The site on this bacterial EthD family reductase posed a mixed chemical problem. A helix presented nonpolar side chains among acidic and polar ones, and a neighbouring strand offered backbone hydrogen-bonding groups. A binder had to cover the oily surface without leaving buried polar groups unpaired.

Target sequence: MTISSRFLFSAAMDVTPDREKLFHEVYDTEHIPLILQVPGVVSATRFAVQPFSMVLGGERKTMDPQGAPRFHALYELESPDVLLSEAFAKAVDQGRWPGQVRPHTSNRRHLMLKRLP

Starting nanobody (VHH) sequence: EVQLVESGGGVVQPGGSLRLSCAASGFTGSNSMTAWYRQAAGIERELIASILGGGRINYVDSVKGRFTISRDNSENTMYLQMNSLRAEDTGLYYCARVEYGGTWRMYWGQGTLVTVSS

Structure prediction before any mutation:
């Protein structure tokens, strides 16, 4: 994955265990393709939180995610204004996402990241 | 290395027909969507027709019954047959493609100009 855009939108959330399979299916087969139809959306990649440890100051430490959401979608965007467009609003409300997936999601921690010079 | 090349644009009278082609090359992932967009002067680019990876086809209402999107899977080519053209169809027509190879990525062609004028 190569990040070449000035803006990276991180959409992060949890989903209830009983809807997790549906969440991934709808995300990959409907939601992401529909979002990519919006002018100014360049790419998308999905990640799940991975537990990890690291050595700091000669000591092994297990890193606590501190309640961070489990699932992260990273979108390269041409501009944050893409998220205000009518095309984006329509795209996120199509398919099974708004009725069957979104109500079972929680712990949203969405961020807009701007690449530093 | 990846390319989308549109062709078939031109000047046509109202009521006429054009067939646009989009040739894809250099792609190594799986196709999640192919689509045609158009952009009239001073207006944002709009999706007009798409084929999802599973074959589902969608059209915007303004072109239903007049335009037909299709593809030739053996040659990585997509088409837009445009019939009953109107002055409002004038614009720059872009082929677009979403590919998945660990990341979903949108790719654009250069555009081909369609002018509908008397």
């Amino acid at each position: 994955m190569t990040i070449s855009s000035r803006f990276l939108f991180s959409a992060a959330m949890d989903v209830t265990p009983d809807r997790e399979k549906l969440f991934h299916e709808v995300y990959d087969t409907e939601h992401i393709p529909l979002i990519l139809q919006v002018p100014g959306v360049v790419s998308a990649t999905r990640f799940a939180v991975q537990p990890f440890s690291m050595v700091l100051g000669g000591e092994r430490k297990t890193m606590d995610p501190q309640g961070a959401p489990r699932f992260h979608a990273l979108y390269e965007l041409e501009s944050p204004d893409v998220l205000l467009s009518e095309a984006f609003a329509k795209a996120v409300d199509q398919g099974r996402w708004p009725g069957q997936v979104r109500p079972h999601t929680s712990n949203r921690r969405h961020l807009m990241l701007k690449r530093l010079p | 290395e990846v390319q989308l090349v549109e062709s078939g644009g031109g000047v046509v009278q109202p009521g006429g027909s054009l067939r646009l082609s989009c040739a894809a090359s250099g792609f190594t992932g799986s196709n999640s969507m192919t689509a045609w967009y158009r952009q009239a002067a001073g207006i944002e680019r709009e999706l007009i027709a798409s084929i999802l990876g599973g074959g589902r086809i969608n059209y915007v209402d303004s072109v239903k019954g007049r335009f037909t999107i299709s593809r030739d899977n053996s040659e990585n080519t997509m088409y837009l047959q445009m019939n009953s053209l109107r002055a409002e169809d004038t614009g720059l027509y872009y082929c677009a493609r979403v590919e998945y190879g660990g990341t979903w990525r949108m790719y654009w062609g250069q555009g081909t100009l369609v002018t509908v004028s008397s």

All structures and changes in binding came from a computational model that evaluated predicted interfaces, and none was measured. Each step edited the best nanobody so far, called the reference, and was compared with it. Residues were numbered sequentially along each chain, not by an antibody scheme.

## Step 1: L52H

The edit L52H replaced a CDR2 leucine that only grazed target Q37. Predicted binding was weaker, and the starting design remained the reference. The variant could not be placed reliably on the target, so no contacts were available to explain the loss.

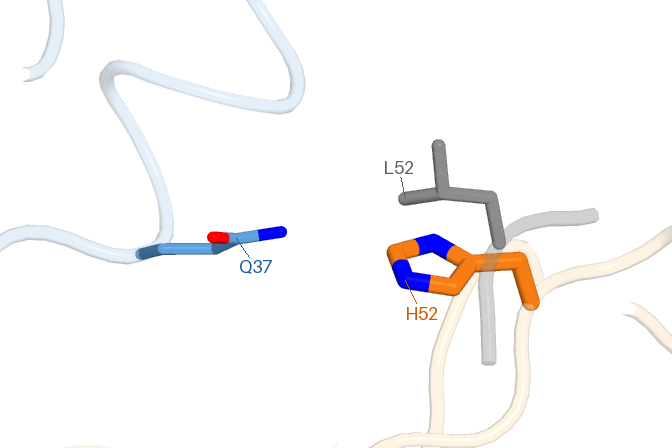
L52H is shown with the old side chain in gray, the new one in orange and target Q37 in blue. The close-ups each come from a single predicted structure, whose polar contacts are dashed; the text counts only contacts that most of the models share.

## Step 2: W104F

In CDR3, W104F changed a tryptophan that lay against target D28, I32, L36 and A44 and shared a backbone hydrogen bond with A44. Predicted binding was essentially unchanged, and the edit was not kept. Phenylalanine preserved all these contacts, suggesting that a smaller aromatic ring covered the patch adequately.

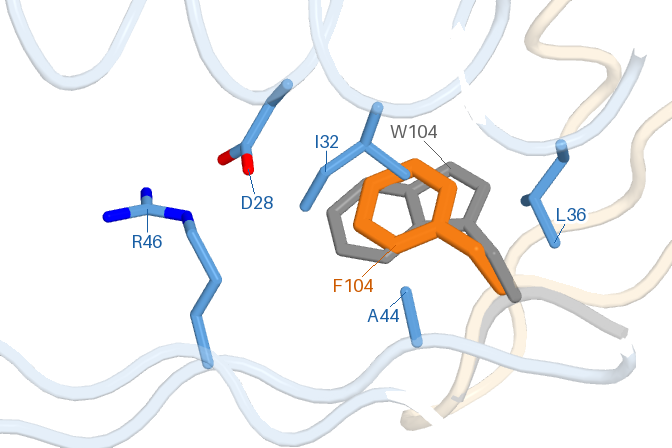
W104F is shown among target D28, I32, L36, A44 and R46.

## Step 3: M33Q+V98L+W104V

This step altered M33 in CDR1, which touched target Q37, V98 in CDR3, which touched target L36, and W104 on its patch between helix and strand. Predicted affinity decreased sharply, and no dependable complex emerged. Valine may have been too short to replace the ring, although the three effects could not be separated.

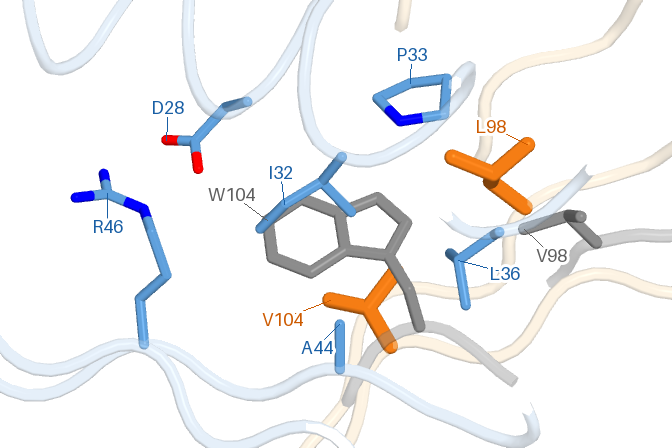
W104V and V98L appear with target D28, I32, P33, L36, A44 and R46.

## Step 4: M106L

Before the edit M106L, this CDR3 methionine contacted target L36 and Q37, and its backbone was hydrogen-bonded to that of target V42. The modelled interface improved, and the variant became the reference. Leucine retained only the L36 contact, while binder L52 gained one with target L34. The benefit may therefore have come from a shift in how the nanobody sat on the helix.

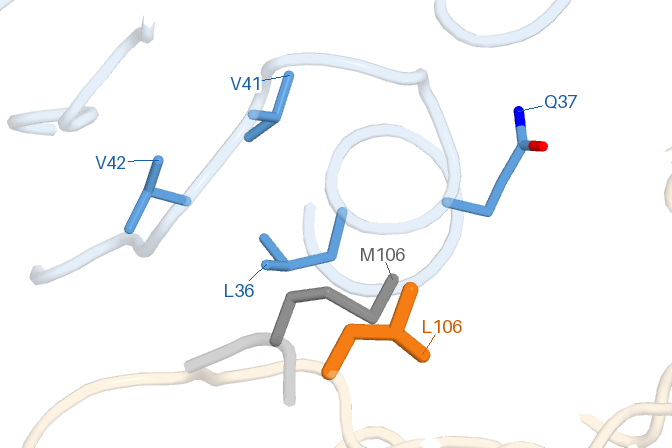
M106L is shown beside target L36, Q37, V41 and V42.

## Step 5: S32N+V98L+W104M

In the new reference, S32 rested on target P33, V98 met target P33 and L36, and W104 had added target R46 to its contacts. With all three replaced, predicted binding was much weaker. The binding geometry was uncertain. A flexible methionine might have substituted poorly for a flat ring, but either other edit could have contributed.

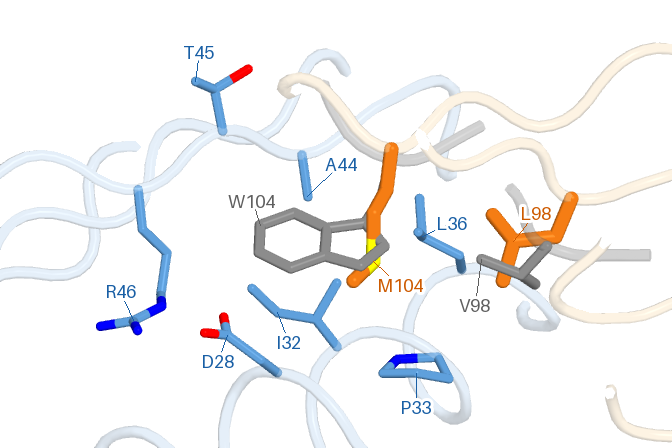
W104M and V98L appear with target D28, I32, P33, L36 and A44 to R46.

## Step 6: S32W+M33I+L52Y

These edits affected residues facing the target helix, where S32 touched P33, M33 touched P33 and Q37, and L52 touched E30 and L34. The combination was expected to reduce affinity greatly. It gave no reliable placement, possibly because two larger aromatic side chains crowded the helix.

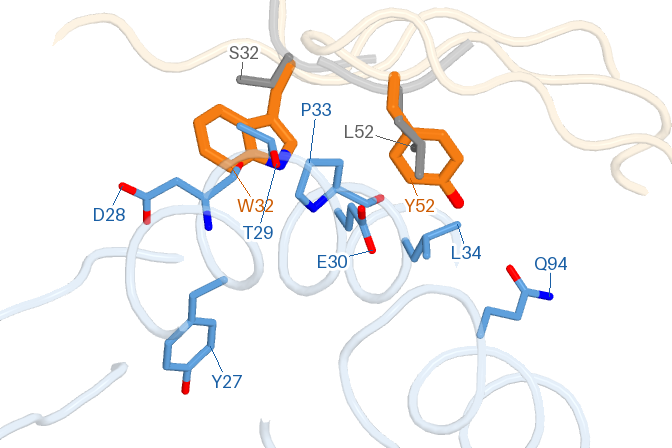
S32W and L52Y are overlaid on the earlier design's pose, near target Y27 to E30, P33, L34 and Q94.

## Step 7: G53T+G54A+R105G

Binder G53 lightly brushed target T29, G54 had no persistent partner, and R105 lay against target S43 while forming a salt bridge with target E76. The modelled interface deteriorated severely when all three were edited, and the variant's position was unresolved. Removal of the charge pair and restriction of the glycine-rich CDR2 loop were both plausible causes.

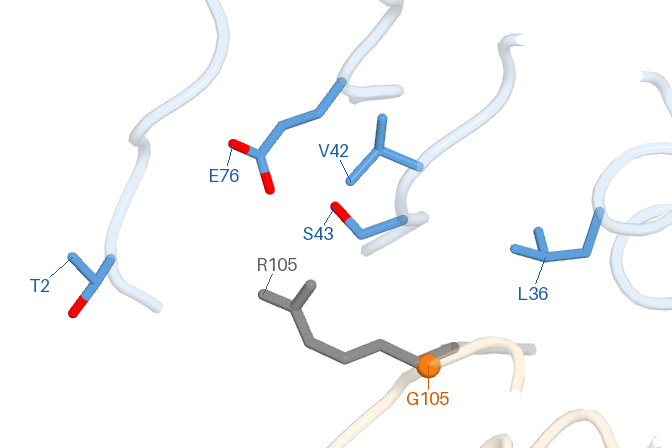
R105G is overlaid on the earlier design's pose, with target T2, L36, V42, S43 and E76.

## Step 8: L52H

L52H was now applied to the reference carrying L106, in which L52 contacted target E30 and L34. Predicted binding was greatly reduced. No trustworthy complex was obtained, but the more polar histidine may have been unable to replace leucine's packing in this background.

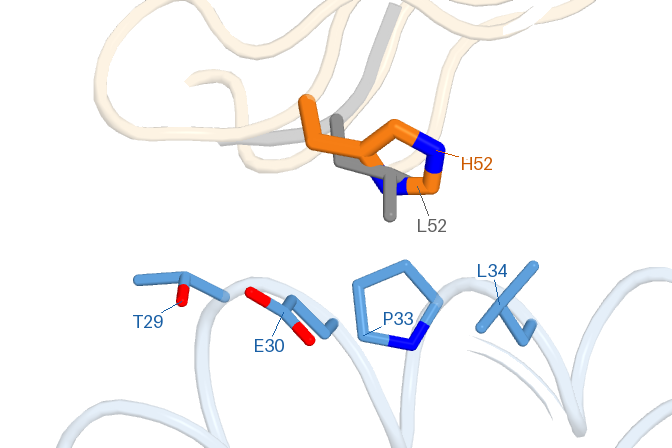
L52H is shown against target T29, E30, P33 and L34.

## Step 9: L52R

L52R put a positive charge in place of the same leucine, next to target E30 and L34. Predicted affinity decreased steeply, and the model settled on no clear arrangement. Any attraction to E30 apparently failed to offset the cost of fitting a long, charged side chain beside nonpolar L34.

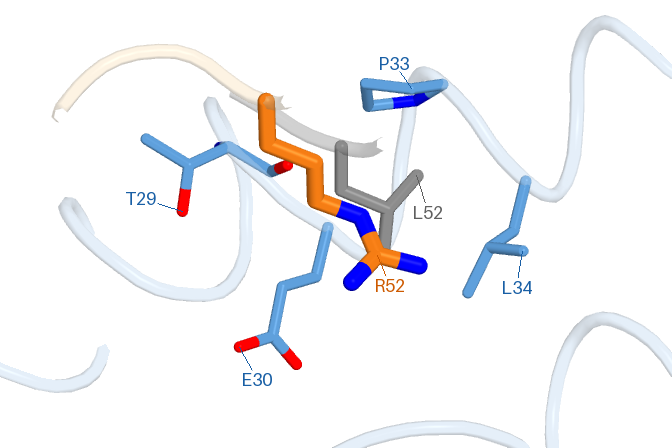
L52R is shown against target T29, E30, P33 and L34.

## Step 10: S32A

The edit S32A removed the hydroxyl from the CDR1 serine that touched target P33. Predicted binding was far weaker. The hydroxyl may have supported the loop's shape in this reference, but without a reliable structure the cause stayed open.

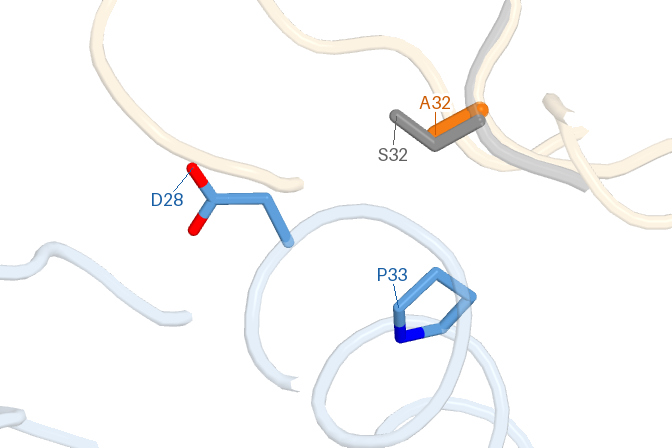
S32A appears beside target D28 and P33.

## Step 11: S32K+V98M+T103G

This step changed S32 and V98, which between them covered target P33 and L36, and T103, which was hydrogen-bonded to target T45. The edits were expected to reduce affinity substantially. New contacts could not be assigned. Glycine had no side chain to offer T45, and the two longer residues may have fitted poorly against the helix.

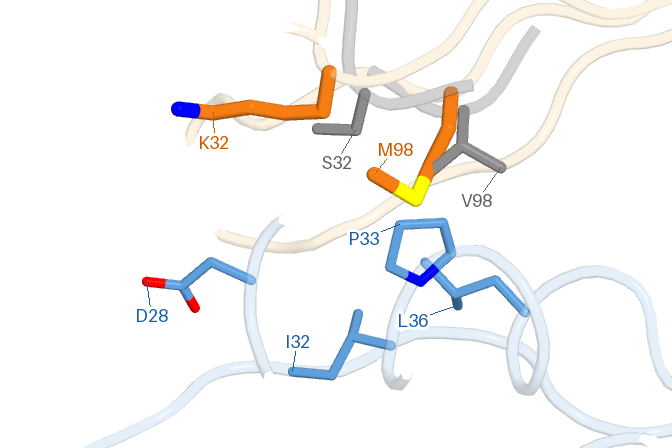
V98M and S32K appear with target D28, I32, P33 and L36.

## Step 12: M33D+R56K+R105Y

Before these edits, M33 lay on target P33 and Q37, while R56 and R105 formed salt bridges with target E30 and E76, respectively. Predicted binding was sharply reduced, with no well-defined complex. An aspartate against nonpolar proline and disruption of the arginine pairings were reasonable explanations, though neither was isolated.

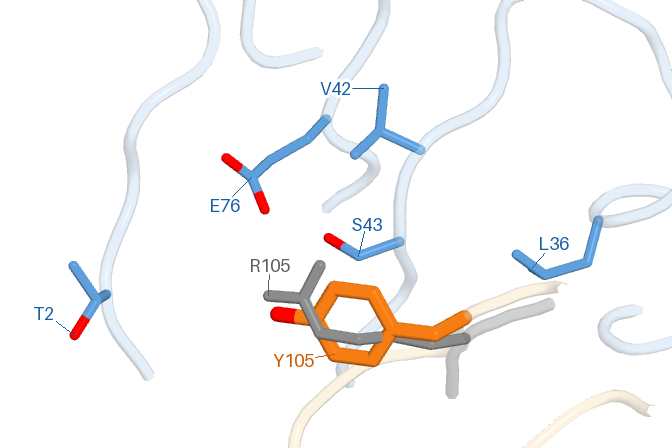
R105Y is overlaid on the earlier design's pose, with target T2, L36, V42, S43 and E76.

## Step 13: S32A+L52H+L106G

One residue changed in each CDR: S32, which touched target P33, L52, which touched target E30 and L34, and L106, which touched target L36. Predicted binding was stronger, and all three edits passed into the reference.

H52 kept leucine's partners, added contact with target T29 and formed a hydrogen bond to its backbone. A32 and G106 made only glancing contacts. Elsewhere, binder M33 reached target L34 and binder R56 met target R96, although binder L47 lost target Q37 and binder E44 approached the similarly charged target E86.

S32A and L52H had each been very unfavorable alone, so their effects depended on context. Removing the side chain at position 106 may have let the nanobody settle into a position that suited them, but L106G was never tested by itself.

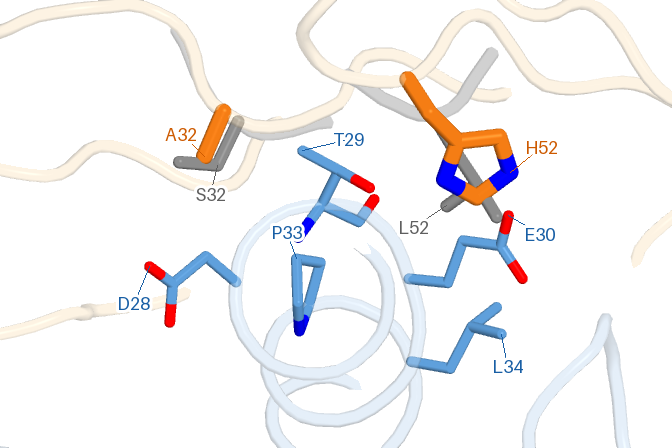
L52H and S32A appear with target D28, T29, E30, P33 and L34.

## Step 14: W104I

W104I replaced the tryptophan, which now spanned target D28, I32, L36 and A44 to R46 and retained its backbone bond to A44. Predicted affinity decreased greatly, and the variant had no dependable placement. Since phenylalanine had been tolerated earlier, this single edit suggested that the patch needed a broad, flat ring and that hydrophobicity alone was insufficient.

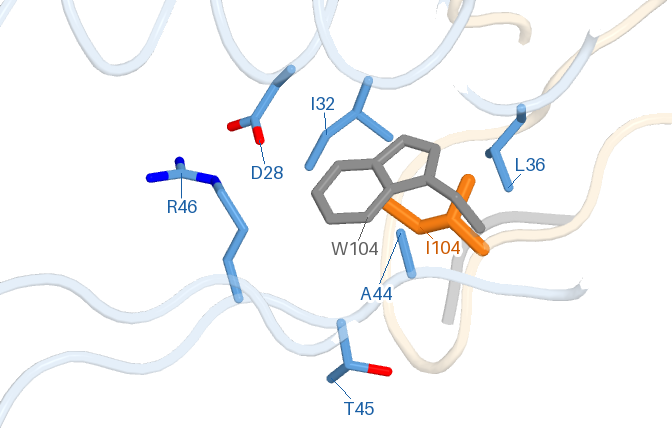
W104I is shown among target D28, I32, L36, A44, T45 and R46.

## Step 15: G106N

G106N added a polar side chain where glycine had only skimmed target L36 and Q37. The modelled interface deteriorated markedly. Asparagine contacted both residues and hydrogen-bonded to Q37, which also gained a bond from binder Y37. However, binder H52 no longer packed against target T29, nor binder W108 against target Q37. The new local bonds seemed to come at the expense of the wider fit.

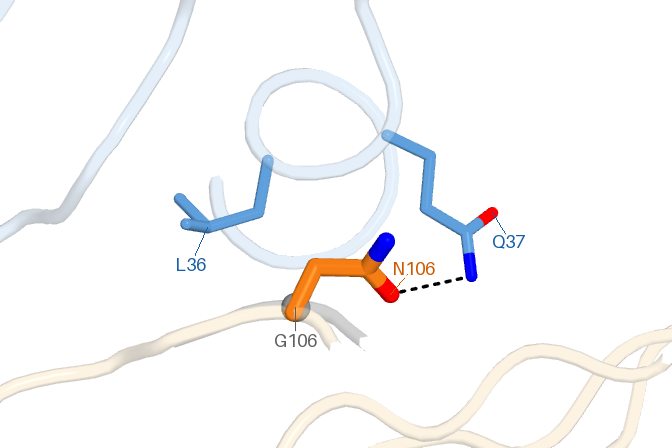
G106N appears beside target L36 and Q37.

## Step 16: V98L+G106I+Y107F

Within CDR3, V98 lay against target P33 and L36, G106 grazed target L36 and Q37, and Y107 also brushed that glutamine. After the three edits, predicted binding was much weaker and the bound geometry was unclear. Extra bulk at positions 98 and 106 may have held the loop away from the helix.

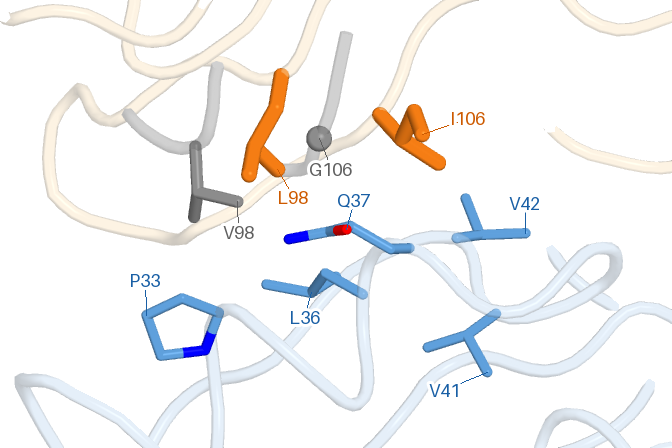
V98L and G106I appear with target P33, L36, Q37, V41 and V42.

## Step 17: H52F+N58E+W104F

This step replaced H52, which contacted target T29, E30 and L34, N58, which had no steady partner, and W104 on its usual patch. Predicted affinity increased, and the variant became the reference.

F52 kept histidine's packing but lost its hydrogen bond, while the backbone of binder G53 gained one to the backbone of target T29. E58 made only marginal contact with target G95. F104 held target D28, I32, L36 and A44, including the backbone bond, and gave up T45 and R46. The earlier neutrality of W104F hinted at a contribution from CDR2, but the background had changed and no single edit could be credited.

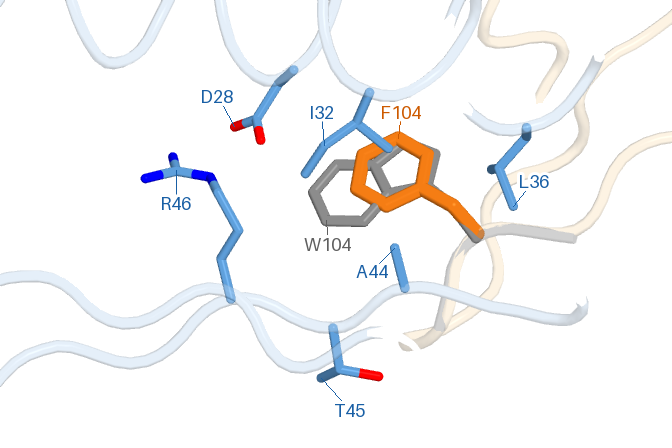
W104F is shown among target D28, I32, L36, A44, T45 and R46.

## The resulting design and the target's preferences

The design from step 17 was the best overall. It differed from the start by S32A+L52F+N58E+W104F+M106G, its predicted binding was far stronger, and its interface was modelled with confidence.

Final sequence: EVQLVESGGGVVQPGGSLRLSCAASGFTGSNAMTAWYRQAAGIERELIASIFGGGRIEYVDSVKGRFTISRDNSENTMYLQMNSLRAEDTGLYYCARVEYGGTFRGYWGQGTLVTVSS

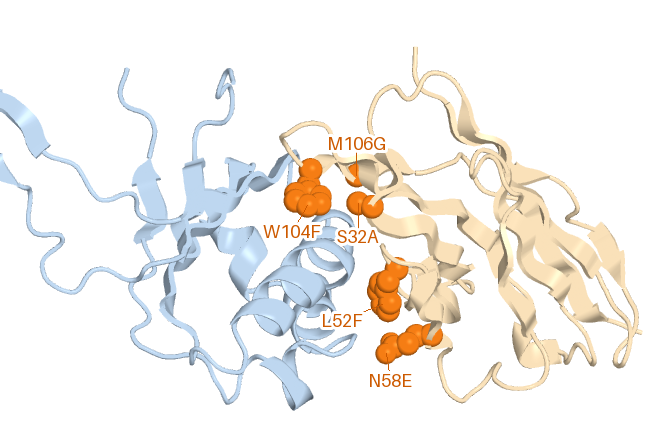
The whole final complex is shown with the target in pale blue, the binder in pale orange and the side chains that differ from the start as orange spheres.

The predictions favored an aromatic residue at binder position 104, covering target D28, I32, L36 and A44 and pairing with the A44 backbone. Tryptophan and phenylalanine both served. Along the helix, the best design placed F52 against target T29, E30 and L34, with nonpolar M33 and V98 around target P33 and framework Y37 and W108 against target Q37. Polar links flanked this packing, joining binder G53, R56 and T103 to target T29, E30 and T45, respectively. Binder R105 lay against target S43.

Small residues at binder positions 32 and 106 were favored in combination with a ring at 52, although alanine at 32 and histidine at 52 were each disfavored as lone edits. The clearest substitutions to avoid, in the backgrounds tested, were isoleucine at 104, arginine at 52 and asparagine at 106. Variants that enlarged V98 or replaced M33 or R105 also had much weaker predicted binding, but always carried other edits, so the case for keeping those residues was less direct.